The target is a KH domain-containing protein from unclassified Verrucomicrobiota.

Target sequence: MDTPTPTPVDPREVLQKMLDTLGIQTKVEPYTMDGAPLLHIATADPGRLIGRGGQTLNSLQFLLNRIVQRHNPDAPRIIVDCERYRERQRDDLIKEALQAAEKVRRWGEPVEIGPYSAFDRRTIHRHMERDPELEVVSEEGDEAGSKKMIVRLREKPPA

Starting nanobody (VHH), numbered sequentially along the chain: QVQLVESGGGLVQAGGTLKLSCAASGSFFFVYEMAWYRQAPGKQRELVASIDYDGSTNYADSVKGRFTISKDNAENTLYLRMNSLKPEDTAVYYCKATQKSYSSPTNYWGQGTQVTVSS

Computed backbone of the complex, before any changes:
Amino acid sequence: MDTPTPTPVDPREVLQKMLDTLGIQTKVEPYTMDGAPLLHIATADPGRLIGRGGQTLNSLQFLLNRIVQRHNPDAPRIIVDCERYRERQRDDLIKEALQAAEKVRRWGEPVEIGPYSAFDRRTIHRHMERDPELEVVSEEGDEAGSKKMIVRLREKPPA
Amino acid sequence: QVQLVESGGGLVQAGGTLKLSCAASGSFFFVYEMAWYRQAPGKQRELVASIDYDGSTNYADSVKGRFTISKDNAENTLYLRMNSLKPEDTAVYYCKATQKSYSSPTNYWGQGTQVTVSS
Repeated sequence: MDTPTPTPVDPREVLQKMLDTLGIQTKVEPYTMDGAPLLHIATADPGRLIGRGGQTLNSLQFLLNRIVQRHNPDAPRIIVDCERYRERQRDDLIKEALQAAEKVRRWGEPVEIGPYSAFDRRTIHRHMERDPELEVVSEEGDEAGSKKMIVRLREKPPA
Repeated sequence: QVQLVESGGGLVQAGGTLKLSCAASGSFFFVYEMAWYRQAPGKQRELVASIDYDGSTNYADSVKGRFTISKDNAENTLYLRMNSLKPEDTAVYYCKATQKSYSSPTNYWGQGTQVTVSS
């Protein structure tokens, strides 16, 4: 099916319209996090937008990116955050990876961590990608699903 | 992680018009707060105009009604249209982009473009 490319859209405005439909008073502000674009939702009711285990926030992020990438096909993936939930989540993931890395450096044996979502695995990969001694690899499988990761000693230094 | 390149400066007679452009490299232009600054010889660099991510603008009193800041998110370009130019507008004009993060904001500057207004 060959359809014309839709007119480019402003991701901040798209997200604001989605939130207006939910009937929650919000302010959407752009930021970056680890080099990626981020839209932060300020609201008096953050728990509603985050949801259990971040499920609602993840759904908002998925829908936003679907809409934006349809209109802006080369757009980077945009992070949607509320109450700095993504920062806390990232810090917890990095702490877990660093604890695994300490065990690998000390004992030499690979250490399993996770399972993690695709978003969380990308966070860990970026944090570890320039480590001269260690590497992290994801299990094979559906990239969209939760997968475990292995932290281990590098055989060769990174490029 | 943005490079800013100004253009459009030059020599113009008083009362004339110039349009400055600032081309930004990068994939996230929509996240930046953009501004024009200028610096005349012997003076400190001063804000001329700014435009926020939501399109809100702000102008120095000395240029209100004469200058217009605008941007094109599709072309990653910031503009400054300068009308009714005066000799006191002579300066090097700089483009500035501000990137917010959860930590400290990061400022990026262009190299500047010279505007000279003759009497």

All structures and binding outcomes described here are computed predictions, and none has been measured.

The first variant, D54N, replaces a CDR2 aspartate that only grazes target R12. Predicted binding is unchanged. The asparagine forms a hydrogen bond to R12, which may simply offset the loss of a weak charge attraction. The starting design remains the running best.

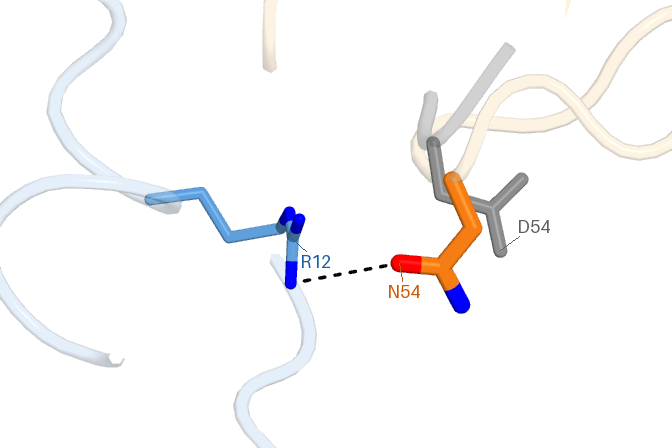
D54N beside target R12, with the old side chain in gray, the new one in orange and target residues in blue. Dashes in these pictures mark polar contacts in a single prediction; the text follows the consensus of the predictions, so the two can differ.

F28I+S101E alters a CDR1 phenylalanine lying against target A36, P37 and P76, and a CDR3 serine at the edge of target Y31 and T32. The variant scores level with the running best and is not kept. I28 retains only P37, while E101 hydrogen-bonds to target T32 and the D34 backbone, and binder Y102 adds a backbone bond to T32. Gains and losses may cancel.

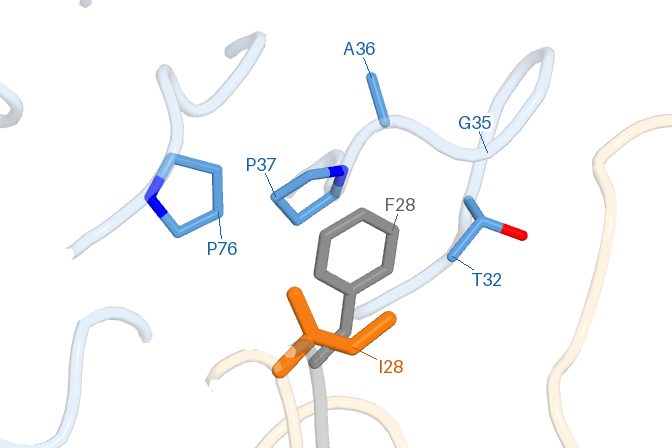
F28I with target T32, G35, A36, P37 and P76.

Y102Q replaces a CDR3 tyrosine that rests against target Y31, L38, R84 and E87 and hydrogen-bonds to D81 and, through its backbone, to R84. Predicted binding is reduced. The binder can no longer be placed reliably, probably because glutamine cannot reproduce the ring's broad packing surface.

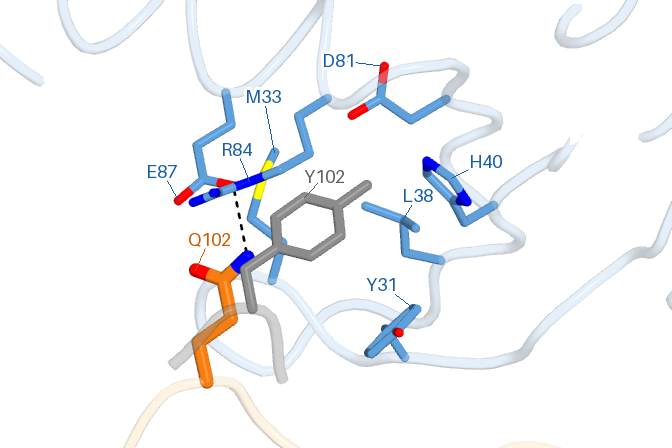
Y102Q with target Y31, L38, D81, R84 and E87.

In CDR2, Y53M removes a ring that contacts target R12, E29 and P30. This variant scores below the running best. Its binding geometry is uncertain, but a flexible methionine plausibly covers this patch less well than a flat ring.

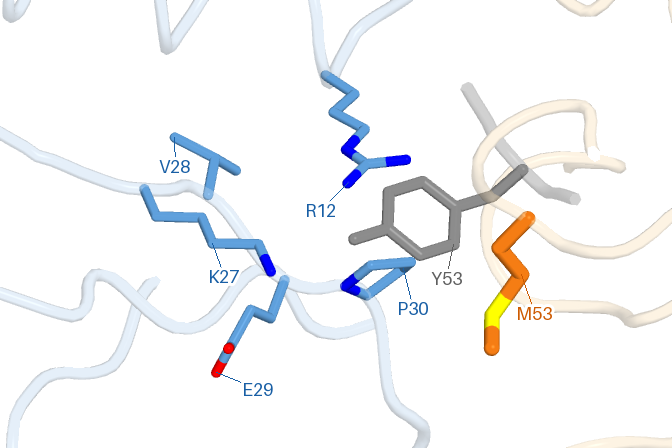
Y53M with target R12 and K27 through P30.

V31R+Y53H changes the same tyrosine along with a CDR1 valine that touches target P30. The modelled interface holds steady, and neither replacement is retained. H53 keeps only P30, and R31 merely brushes P30 and P37. Binder F28 and F30 lose target P37 and Q99 loses its bond to target T32, but new hydrogen bonds from S101 and Y102 to T32 may compensate.

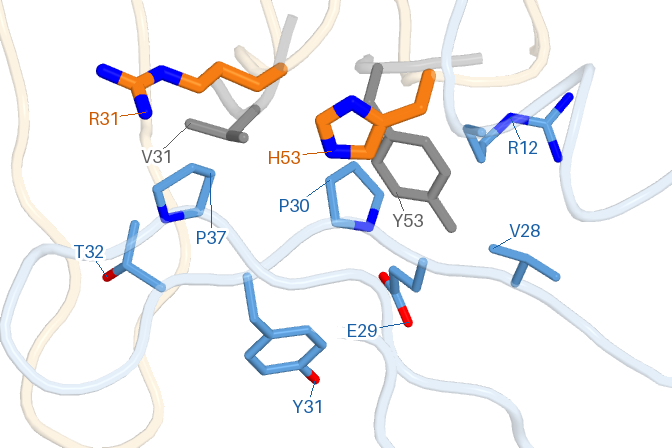
V31R+Y53H with target R12, E29, P30 and P37.

Q99W replaces a CDR3 glutamine that lies against target T32 and hydrogen-bonds to it. The modelled interface deteriorates, leaving no dependable binding geometry. Tryptophan may be too bulky here, and it lacks the amide of glutamine.

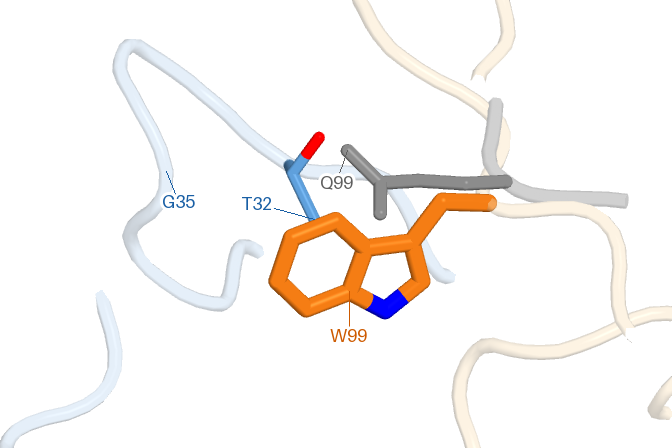
Q99W with target T32 and G35.

S27W+F30M falls in CDR1, where S27 has no stable contact and F30 sits among target P11, P37 and I78. Predicted binding stays about the same, so the pair is dropped. W27 reaches target A75 and P76, M30 touches D10 and P11, and binder Q99 loses its bond to T32. The added tryptophan surface may balance these lost contacts with P37, I78 and T32.

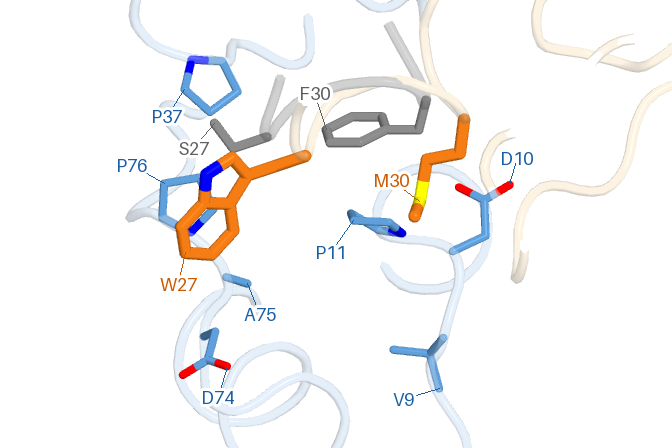
S27W+F30M with target D10, P11, P37, A75 and P76.

Y53F+S101Y removes the hydroxyl from the ring over target R12, E29 and P30 and enlarges the serine beside target Y31 and T32. The variant scores far below the running best. No reliable complex emerges, so the cause could be the missing hydroxyl, crowding at position 101, or both.

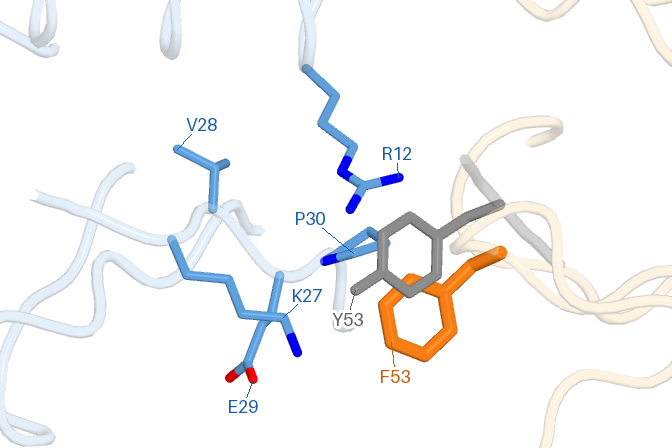
Y53F with target R12 and K27 through P30.

F28W+S103A enlarges the ring on target A36, P37 and P76 and changes a CDR3 serine with no lasting contact. Predicted binding is unchanged, and the starting design stays in place. W28 adds target G35 and A103 skims R84, suggesting that extra bulk at position 28 is tolerated but brings little.

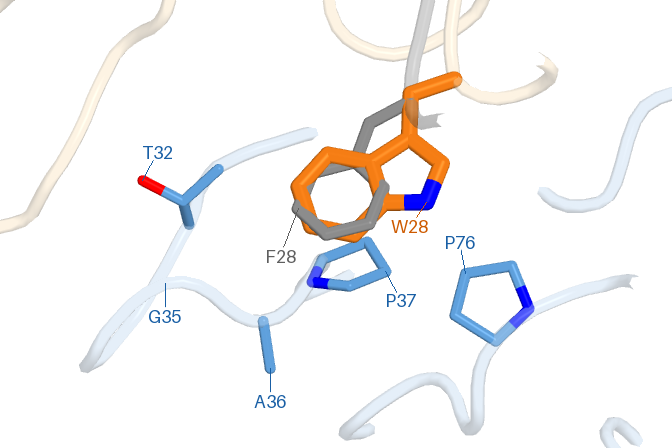
F28W with target T32, G35, A36, P37 and P76.

D54S+N107D replaces the aspartate near target R12 and a CDR3 asparagine that makes no consistent contact. Predicted binding is improved, and this variant becomes the running best. Neither new residue engages the target steadily, so the contacts do not explain the gain or show which replacement supplies it.

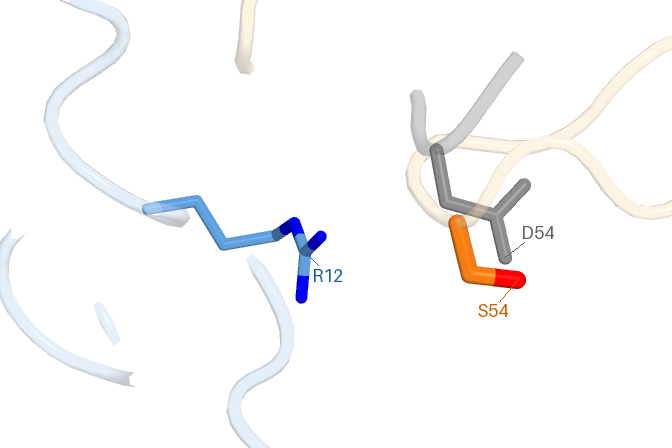
D54S beside target R12.

On this background, F28L replaces a ring that now touches target P37 and P76. The variant scores above the running best and is carried forward. L28 keeps only P37, but binder S27 now meets target P76 and binder V31 reaches target Y31. Leucine may let the rest of CDR1 settle more closely.

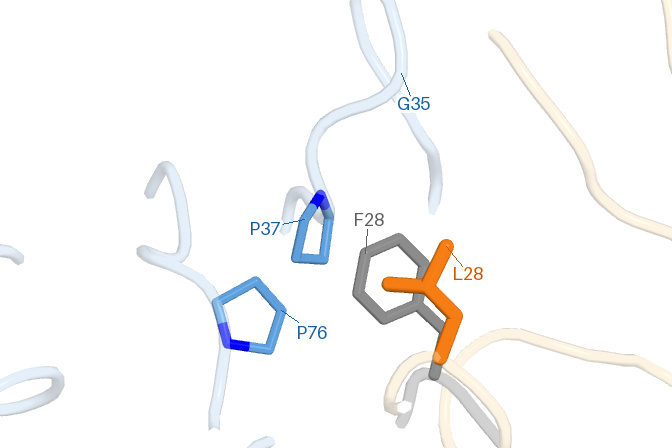
F28L with target G35, P37 and P76.

F30Y+Y53K changes two rings, F30 among target P11, P37, L39 and I78, and Y53 over target R12, E29 and P30. The modelled interface deteriorates sharply, and the binder has no well-defined placement. A hydroxyl may be unwelcome in the nonpolar site, and lysine may be repelled by R12, but the two effects cannot be separated.

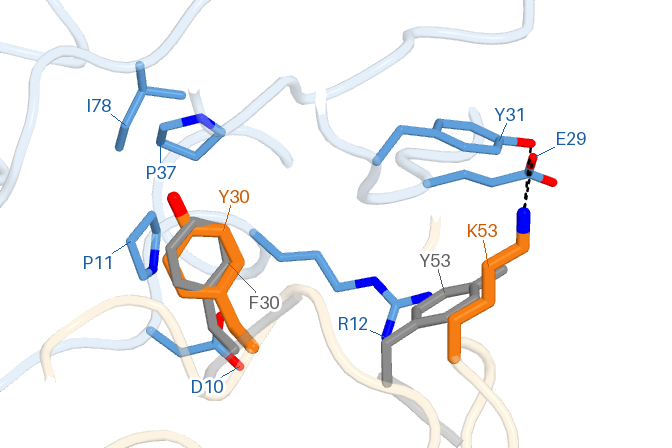
F30Y+Y53K with target P11, R12, E29, P37 and I78.

Y53S+Y102R removes that same CDR2 ring and the CDR3 tyrosine, which here contacts target Y31, L38, H40, D81, R84 and E87. Predicted binding is greatly reduced. S53 retains only P30, while R102 forms a salt bridge with E87 but brings its positive charge close to R84. The lost aromatic packing probably outweighs both the bridge and a new contact between binder N73 and target D10.

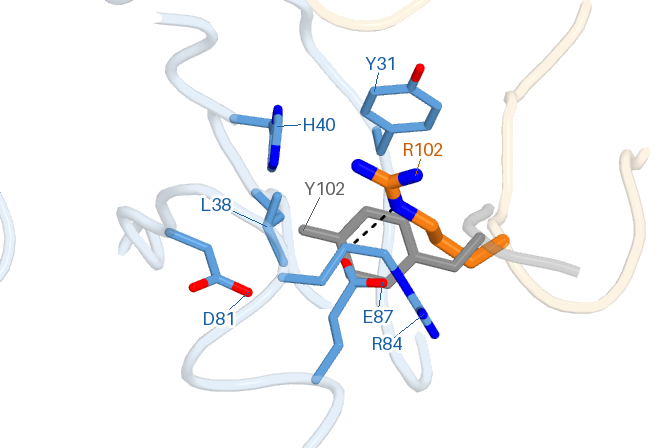
Y102R with target Y31, L38, H40, D81, R84 and E87.

S101T+P105R alters the serine bordering target Y31 and T32 and a CDR3 proline without a stable contact. The modelled interface improves, and both replacements join the running best. T101 remains marginal and R105 finds no steady partner, although binder Y102 gains target M33. A subtle change in loop shape is possible, but neither replacement can be credited alone.

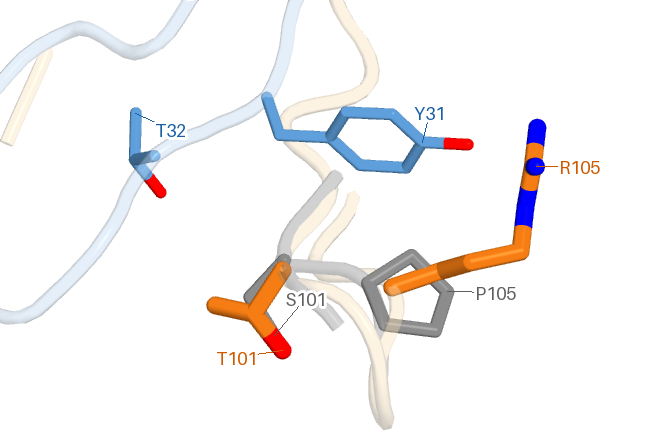
S101T+P105R with target Y31 and T32.

F30L+Y102L puts leucine in place of the ring on target P11, P37, L39 and I78 and the ring on target Y31, M33, L38, H40 and R84. The result falls far below the running best. L30 reaches only P11, and L102 loses M33, L38 and the hydrogen bond to D81. Among other shifts, binder V31 leaves target Y31 and binder N73 loses a bond to D10. Hydrophobic character alone appears insufficient at one or both sites.

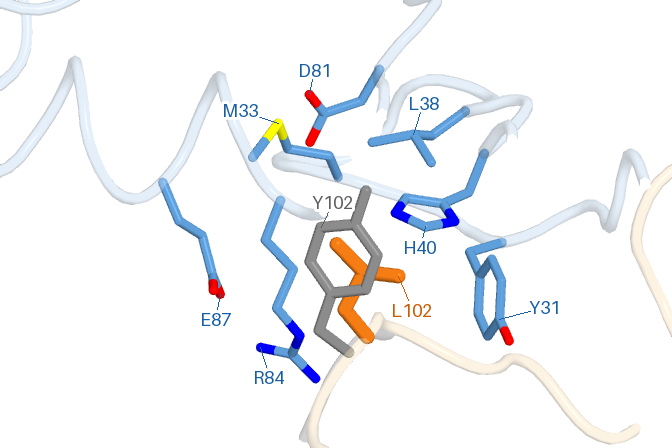
Y102L with target Y31, M33, L38, H40, D81 and R84.

Y102K changes only the tyrosine, starting from the same contacts. Predicted binding is reduced. Lysine lies along target Y31, R84 and E87 but gives up M33, L38, H40 and the hydrogen bonds to D81 and R84. As with glutamine, arginine and leucine, the likely shortfall is the lack of a broad ring with a polar tip.

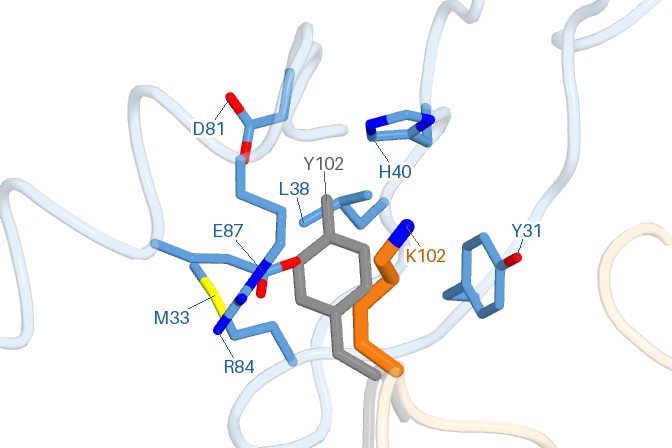
Y102K with target Y31, M33, L38, H40, D81, R84 and E87.

The best design overall is F28L+D54S+S101T+P105R+N107D. It scores far above the starting design, and its interface is predicted with confidence.

Final sequence: QVQLVESGGGLVQAGGTLKLSCAASGSLFFVYEMAWYRQAPGKQRELVASIDYSGSTNYADSVKGRFTISKDNAENTLYLRMNSLKPEDTAVYYCKATQKTYSSRTDYWGQGTQVTVSS

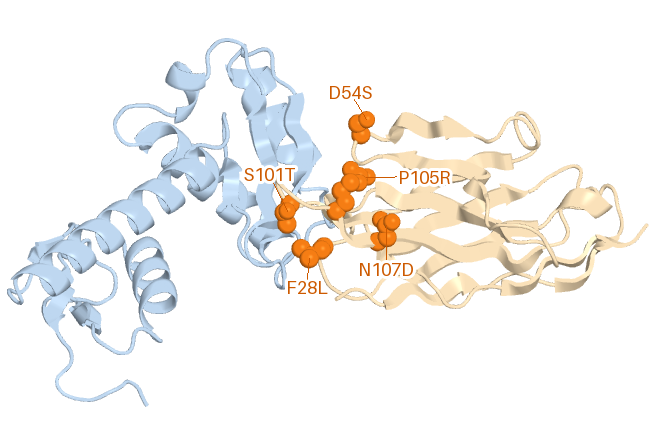
The final complex, with the target in pale blue, the binder in pale orange and side chains that differ from the start as orange spheres.

Against this target, the predictions favor three aromatic anchors on the binder. The clearest is tyrosine at 102, which spans target Y31, M33, L38, H40 and R84 and hydrogen-bonds to D81. Tyrosine at 53 covers target R12, E29 and P30, and only histidine, another polar ring, is tolerated there, in a paired variant. Phenylalanine at 30 suits the nonpolar patch of target P11, P37, L39 and I78, although it is never replaced alone and methionine is tolerated alongside S27W. Polar contacts complete the interface: binder Q99 and the K100 backbone hydrogen-bond to target T32, and K100 forms a salt bridge with target E29.

Around these anchors, the predictions favor leucine at 28 against target P37, along with the pairs D54S+N107D and S101T+P105R, which make little direct contact. They disfavor nonaromatic residues at 102, methionine at 53 and tryptophan at 99, and every variant that replaces two anchors at once fares much worse. An added hydrogen bond, salt bridge or larger side chain does not by itself ensure better predicted binding.